User: The target is Mobile element transfer, from Streptomycetaceae.

Target sequence: MYQQHTDEAPPAAPSAATAPPAHEPFTIERGSFCIARCSCGWTGPARRSRDRARTDAEEHRSAP

Starting minibinder: NNKKFIKRLEKEQIRIIKKSKEDEDIADAVGTFLQRAYEAGYFFSKAFLEAFRNMISVVRKKNPKLAKELIKDFAKFKKAIIKELQ

Folding the sequences together gives this model.
């Protein structure tokens, strides 16, 4: 079973680490589509434009 | 229930496709359907394939050339995810 369903509780507090970003977004490619994703678990729309997917990632970085 | 999830996702993306003026927004809606179905583990299900076919039918009415492109894009997406499973 390769479906990943983690039920880890969100931390009661954010990591005590002093790292400034709570989000570390990146992009992946699947065929003709590029998708912004984030270490927080968020996934953006699939885009045929890499530039648009990068914009999605940056907009997510700027959100809470 | 995979059928419920896929039908809801299909409805959402078809709504976007019908409202969109730009080819790239239409293409992105189709791609988002593929990605979300894959993430949920329902890629290749009967419900998934029916929904994709319906979606392409809607696109074809608006832009037959784009529909042909998206069928090719689907094949590439399939190849990419099959490679990931190896």
């Amino acid at each position: 079973m390769y479906q990943q369903h983690t039920d880890e509780a969100p931390p009661a507090a954010p990591s005590a680490a002093t790292a400034p970003p709570a989000h570390e977004p990146f992009t992946i490619e699947r065929g003709s589509f590029c998708i912004a994703r984030c270490s927080c678990g968020w996934t953006g729309p699939a885009r045929r434009s890499r530039d648009r997917a990068r914009t999605d990632a940056e907009e997510h970085r700027s959100a809470p | 229930n995979n059928k419920k999830f896929i039908k809801r996702l299909e409805k959402e993306q078809i709504r976007i496709i019908k409202k969109s003026k730009e080819d790239e927004d239409i293409a992105d809606a189709v791609g988002t359907f593929l990605q979300r179905a894959y993430e949920a583990g329902y890629f290749f299900s009967k419900a998934f394939l029916e929904a994709f076919r319906n979606m392409i039918s809607v696109v074809r009415k608006k832009n037959p050339k784009l529909a042909k492109e998206l069928i090719k894009d689907f094949a590439k997406f399939k190849k990419a995810i099959i490679k990931e499973l190896q």

Reply: All structures and binding effects here are model predictions, not experimental measurements.

User: The first round is Q13F. The binder's Gln13, in helix 1, has no steady target contact. What happens?

Reply: Predicted affinity rises, and this design becomes the reference. Phe13 makes no steady contact either, and the binder's Asp28 stops packing on the target's Ala46, so the contacts don't explain the gain.

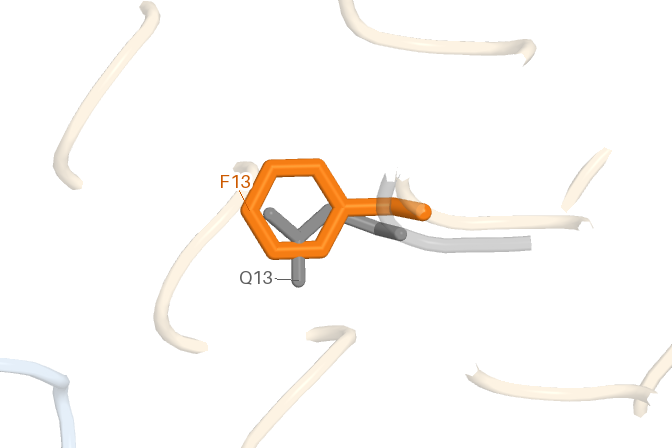
Q13F, with no target residue near enough to draw; close-ups show old side chains gray, new ones orange and target residues blue. Throughout, dashed lines are the polar contacts of just the one model drawn; the text counts only contacts that most of the models share.

User: What about A80G? Ala80, in binder helix 4, packs against the target's strand residue Arg30.

Reply: That gives a predicted loss. Gly80 has no lasting contact, so removing the methyl group probably costs that packing, and glycine may also loosen the helix.

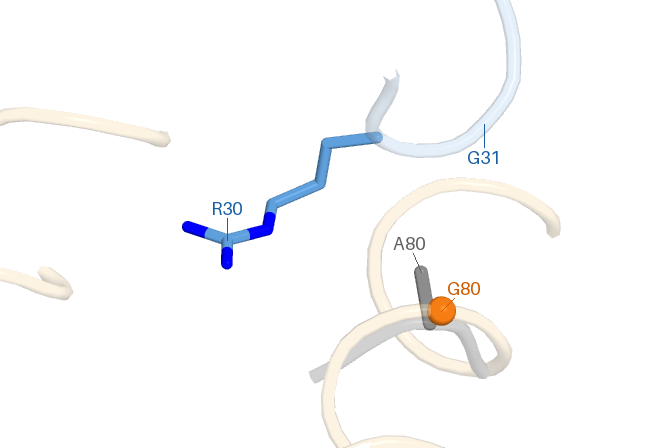
A80G with target Arg30 and Gly31.

User: And A80M, at the same alanine?

Reply: Predicted affinity falls sharply. Met80 only grazes the target's Glu29, Arg30 and Gly31. With glycine also worse, the site seems to suit a small side chain that fits snugly.

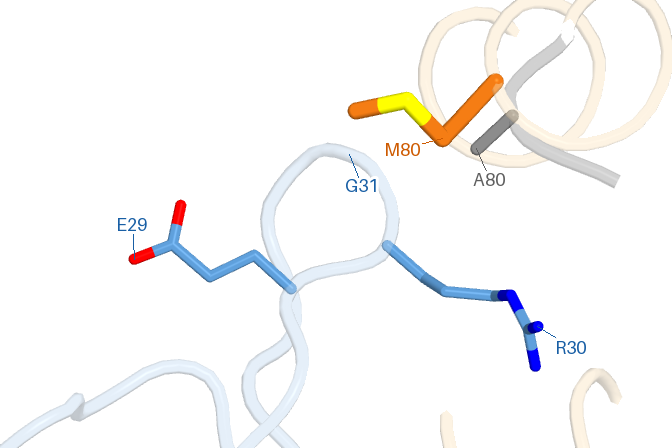
A80M with target Glu29, Arg30 and Gly31.

User: Next is E69R. Glu69, in helix 4, forms a salt bridge with the target's loop residue Arg48.

Reply: The change is predicted to be deleterious. Arg69 puts a positive charge near Arg48, and the binder's Glu24 also loses its bridge to that residue. Repulsion probably replaces attraction.

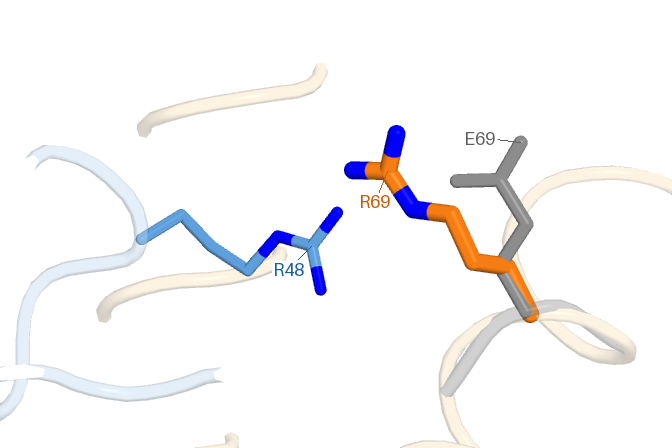
E69R with target Arg48.

User: How does Y38R fare? Tyr38, in binder helix 2, packs on the target's Arg30.

Reply: It is predicted to be neutral, so the reference stands. Arg38 sits close to the like-charged Arg30 without evident cost, suggesting that the tyrosine's packing contributes little.

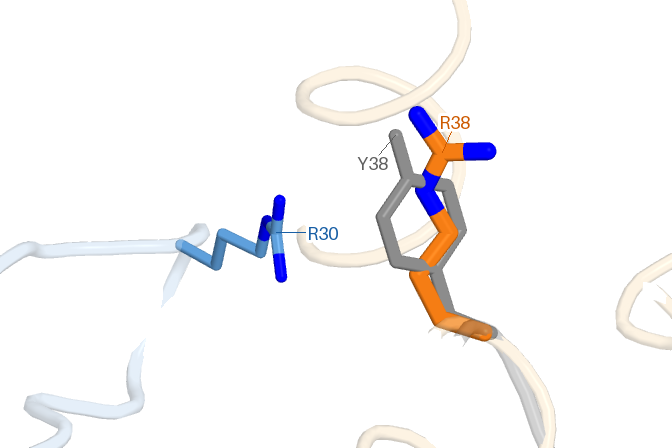
Y38R with target Arg30, the old binder laid onto the new pose.

User: And E84Y? Glu84, in helix 4, has a salt bridge to the target's Arg30.

Reply: Predicted affinity decreases. Tyr84 finds no stable contact, so the likely cost is a lost charge pair with nothing to replace it.

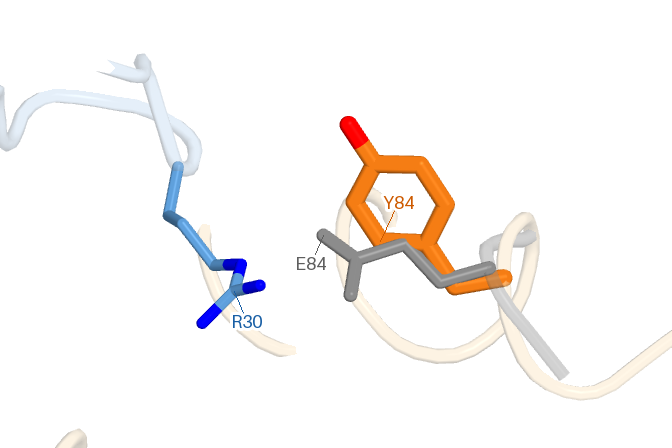
E84Y with target Arg30.

User: Now D28Y/Y38E/D73S. Asp28, in helix 2, packs and forms a salt bridge with the target's Arg47, and hydrogen-bonds to the Arg48 backbone. Tyr38 rests on Arg30. Asp73, in helix 4, hydrogen-bonds to the target's Ser32, packs on Ser32 and Phe33, and pairs with Arg48.

Reply: The result is a large predicted loss, with no reliable binding pose. Removing two well-connected aspartates is a plausible cause, but no single change can be blamed.

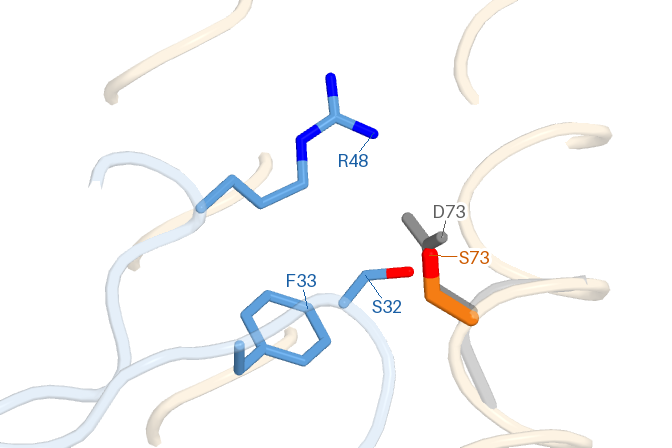
D73S with target Ser32, Phe33 and Arg48, the variant laid onto the earlier design's pose.

User: What does Q35S do? Gln35, in helix 2, hydrogen-bonds to the target's Arg30 and packs on its Ile35.

Reply: Predicted affinity increases, and Q35S joins Q13F in the reference. Ser35 only brushes the target's Arg30, Ile35, Thr43 and Ala46, but the binder's Glu39 gains a salt bridge with Arg30. The shorter side chain may leave room for that pairing.

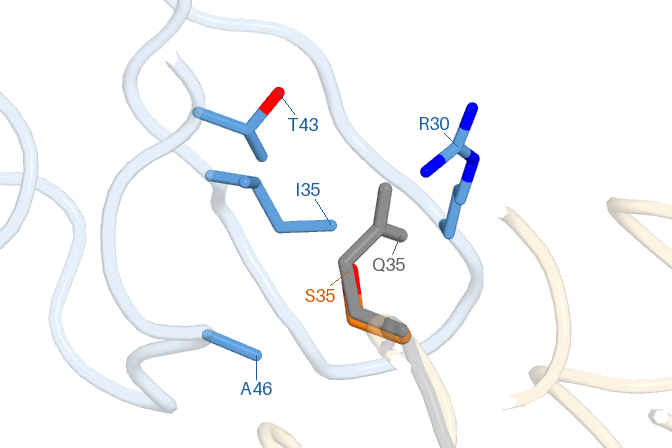
Q35S with target Arg30, Ile35, Thr43 and Ala46.

User: Then E24D/L34A/E39I, all in helix 2? Glu24 pairs with the target's Arg48, Leu34 lightly touches its Phe33, and Glu39 pairs with its Arg30.

Reply: Together they bring a predicted loss. Asp24 keeps the bridge, Ala34 has no steady contact, and Ile39 packs on the target's Thr43. Losing the charge pair with Arg30 may be responsible, though this round doesn't isolate it.

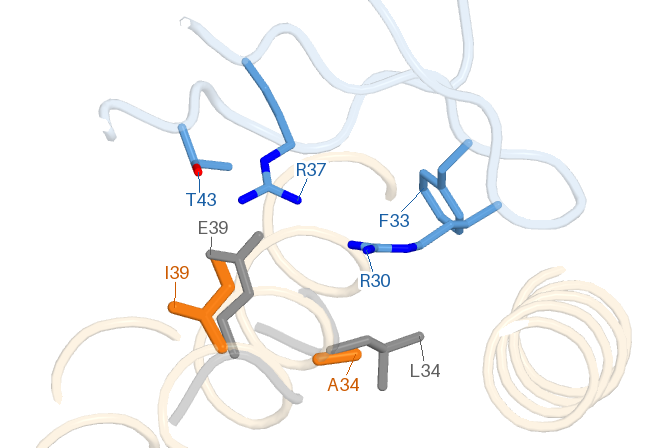
E39I and L34A with target Arg30, Phe33, Arg37 and Thr43.

User: What about R36T? Arg36, in helix 2, hydrogen-bonds to the backbone of the target's Gly44.

Reply: Predicted affinity is about unchanged, and the reference keeps arginine. Thr36 makes no lasting contact, but the binder's Asp28 regains packing on the target's Ala46, and Ser35 hydrogen-bonds to the target's Arg30. These may offset the missing bond.

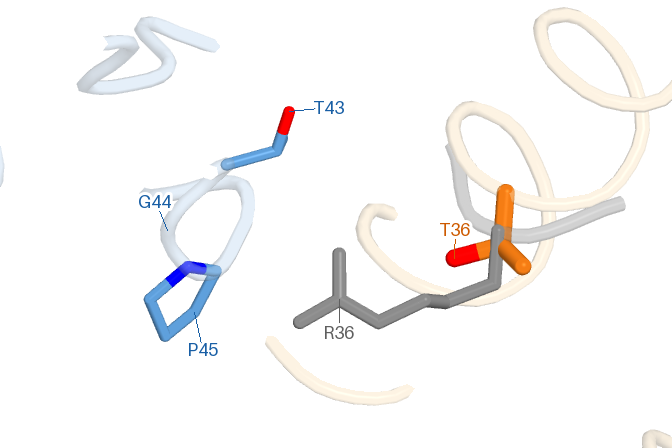
R36T with target Thr43, Gly44 and Pro45.

User: Next is A27M/S35A/F77Q. Ala27, in helix 2, packs on the target's Arg48, Ser35 has its light contacts, and Phe77, in helix 4, packs on the target's Arg30.

Reply: Predicted affinity falls steeply, and the model cannot place the binder with confidence. Crowding at position 27 or loss of the aromatic ring could contribute, but the three effects can't be separated.

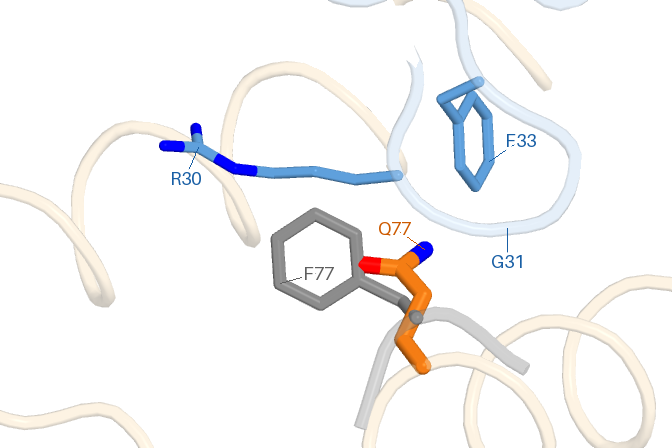
F77Q with target Arg30, Gly31 and Phe33, the variant laid onto the earlier design's pose.

User: And E69W, at the glutamate that pairs with the target's Arg48?

Reply: It is predicted to be strongly deleterious, leaving no trustworthy pose. Like arginine, tryptophan removes the negative charge and adds bulk, and either could be unwelcome beside Arg48.

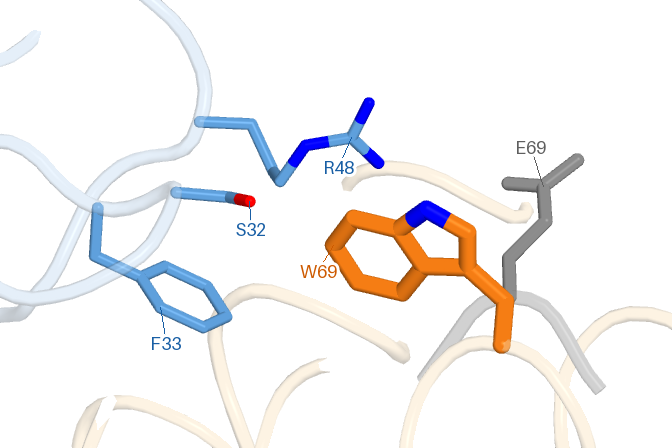
E69W with target Ser32, Phe33 and Arg48.

User: How about D28Q? Here Asp28 forms salt bridges with the target's Arg47 and Arg52, packs on Arg47 and hydrogen-bonds to the Arg48 backbone.

Reply: There is a large predicted loss. Gln28 packs on the target's Pro45 and hydrogen-bonds to Arg47, but both bridges and the backbone bond disappear, as does the bridge from the binder's Asp25 to Arg52. A longer, neutral amide apparently cannot replace a short carboxylate among these arginines.

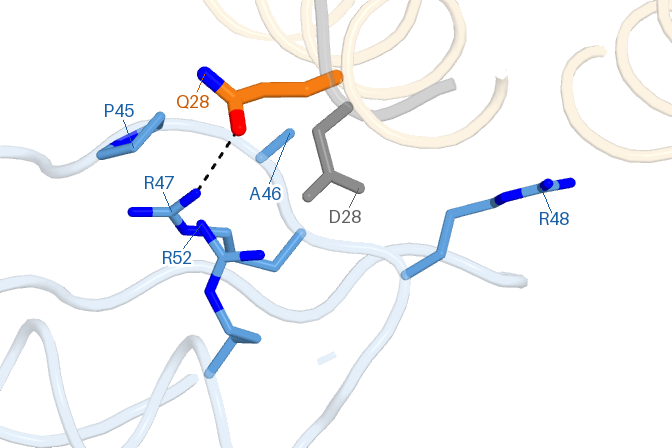
D28Q with target Pro45, Ala46, Arg47, Arg48 and Arg52.

User: What happens with A27L, where the alanine packs on the target's Arg48?

Reply: Predicted affinity decreases greatly. Leu27 still packs on Arg48, but its neighbors rearrange: Glu24 switches from the target's Arg48 to Arg52, Asp25 loses Arg52, and Asp28 stops packing on Arg47. The binder's Gly31 gains a backbone hydrogen bond with the target's Ala46, and Leu34 packs on the target's Phe33. The added bulk probably shifts the helix into a poorer fit despite these new contacts.

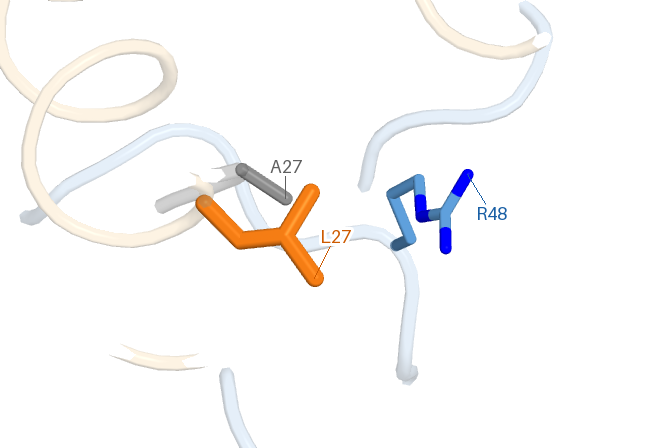
A27L with target Arg48, the old binder laid onto the new pose.

User: And T32N? Thr32, in helix 2, packs on the target's Pro45 and hydrogen-bonds to the backbone of its Ala46.

Reply: Predicted affinity falls a long way. Asn32 keeps the packing but loses the hydrogen bond, suggesting that this loop needs the precisely placed hydroxyl rather than just any polar group.

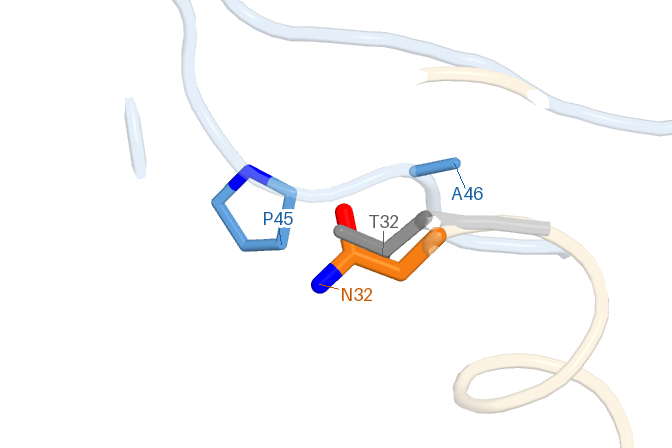
T32N with target Pro45 and Ala46.

User: What about L66Q? Leu66, in helix 4, only skims the target's Arg48.

Reply: It is predicted to be neutral and is not carried forward. Gln66 has no steady contact, while the binder's Arg36 gains a hydrogen bond to the target's Thr43 backbone. Glu24 and Glu69 both lose their bridges to Arg48, so those may be dispensable, and lost charge pairing may not fully explain the results at position 69.

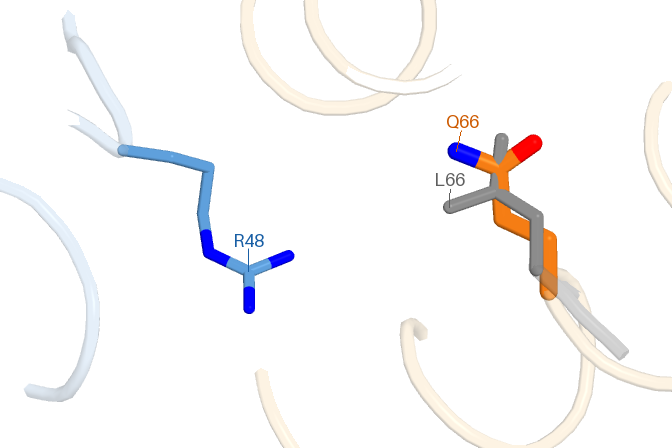
L66Q with target Arg48.

User: Now K4R/Y38A/E39D. Lys4, in helix 1, has no steady contact, Tyr38 packs on the target's Arg30, and Glu39 pairs with that same arginine.

Reply: The combination yields a predicted gain and becomes the reference. Arg4 still lacks steady contact and Ala38 only grazes Arg30, but Asp39 bridges both Arg30 and the target's strand residue Arg37. The binder's Ser35 also hydrogen-bonds to Arg30, and Asp28 packs on the target's Ala46. The double bridge is a plausible reason, though no change is tested alone.

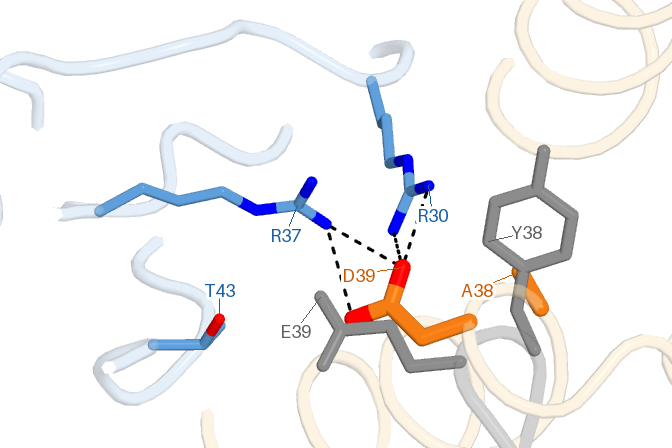
E39D and Y38A with target Arg30, Arg37 and Thr43.

User: Which design is best overall?

Reply: The one carrying K4R/Q13F/Q35S/Y38A/E39D. Its predicted affinity is far above the starting design's, and its interface is modelled with confidence.

Final sequence: NNKRFIKRLEKEFIRIIKKSKEDEDIADAVGTFLSRAADAGYFFSKAFLEAFRNMISVVRKKNPKLAKELIKDFAKFKKAIIKELQ

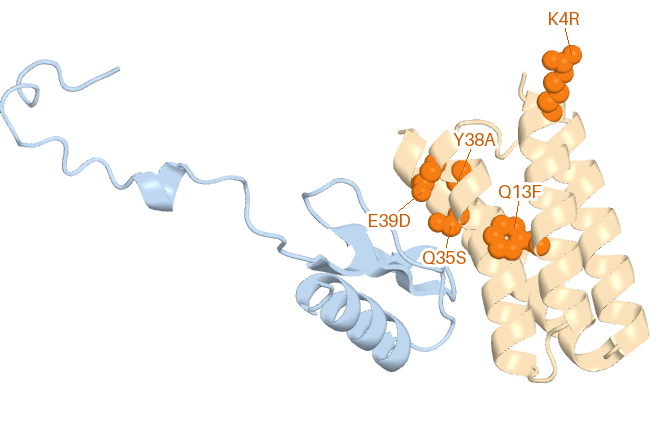
The final complex, with the target pale blue, the binder pale orange and side chains that differ from the start as orange spheres.

User: What does this target want from a binder?

Reply: The predictions favor acidic side chains on helices 2 and 4, facing two arginine-rich patches. At the target's Pro45 to Arg48 loop, they favor the binder's Asp28 for charge pairing and backbone bonding, Thr32 for its hydroxyl, and a small Ala27. Glu69 does better than either replacement, and Glu24 and Asp73 also pair with Arg48, though neither is tested alone.

Around the target's Arg30, they favor a short Ser35, a snug Ala80 and an acidic Glu84. The best design also has Asp39 reaching both Arg30 and Arg37, with Phe77 and Ile81 packing on Arg30. Binder positions 36, 38 and 66 appear tolerant, and Phe13 is favored for reasons the contacts don't reveal.

The predictions argue against bulk at positions 27, 69 and 80, glycine at 80, losing the threonine's backbone bond at 32, and replacing the acids at 28, 69 or 84 with neutral or positive side chains.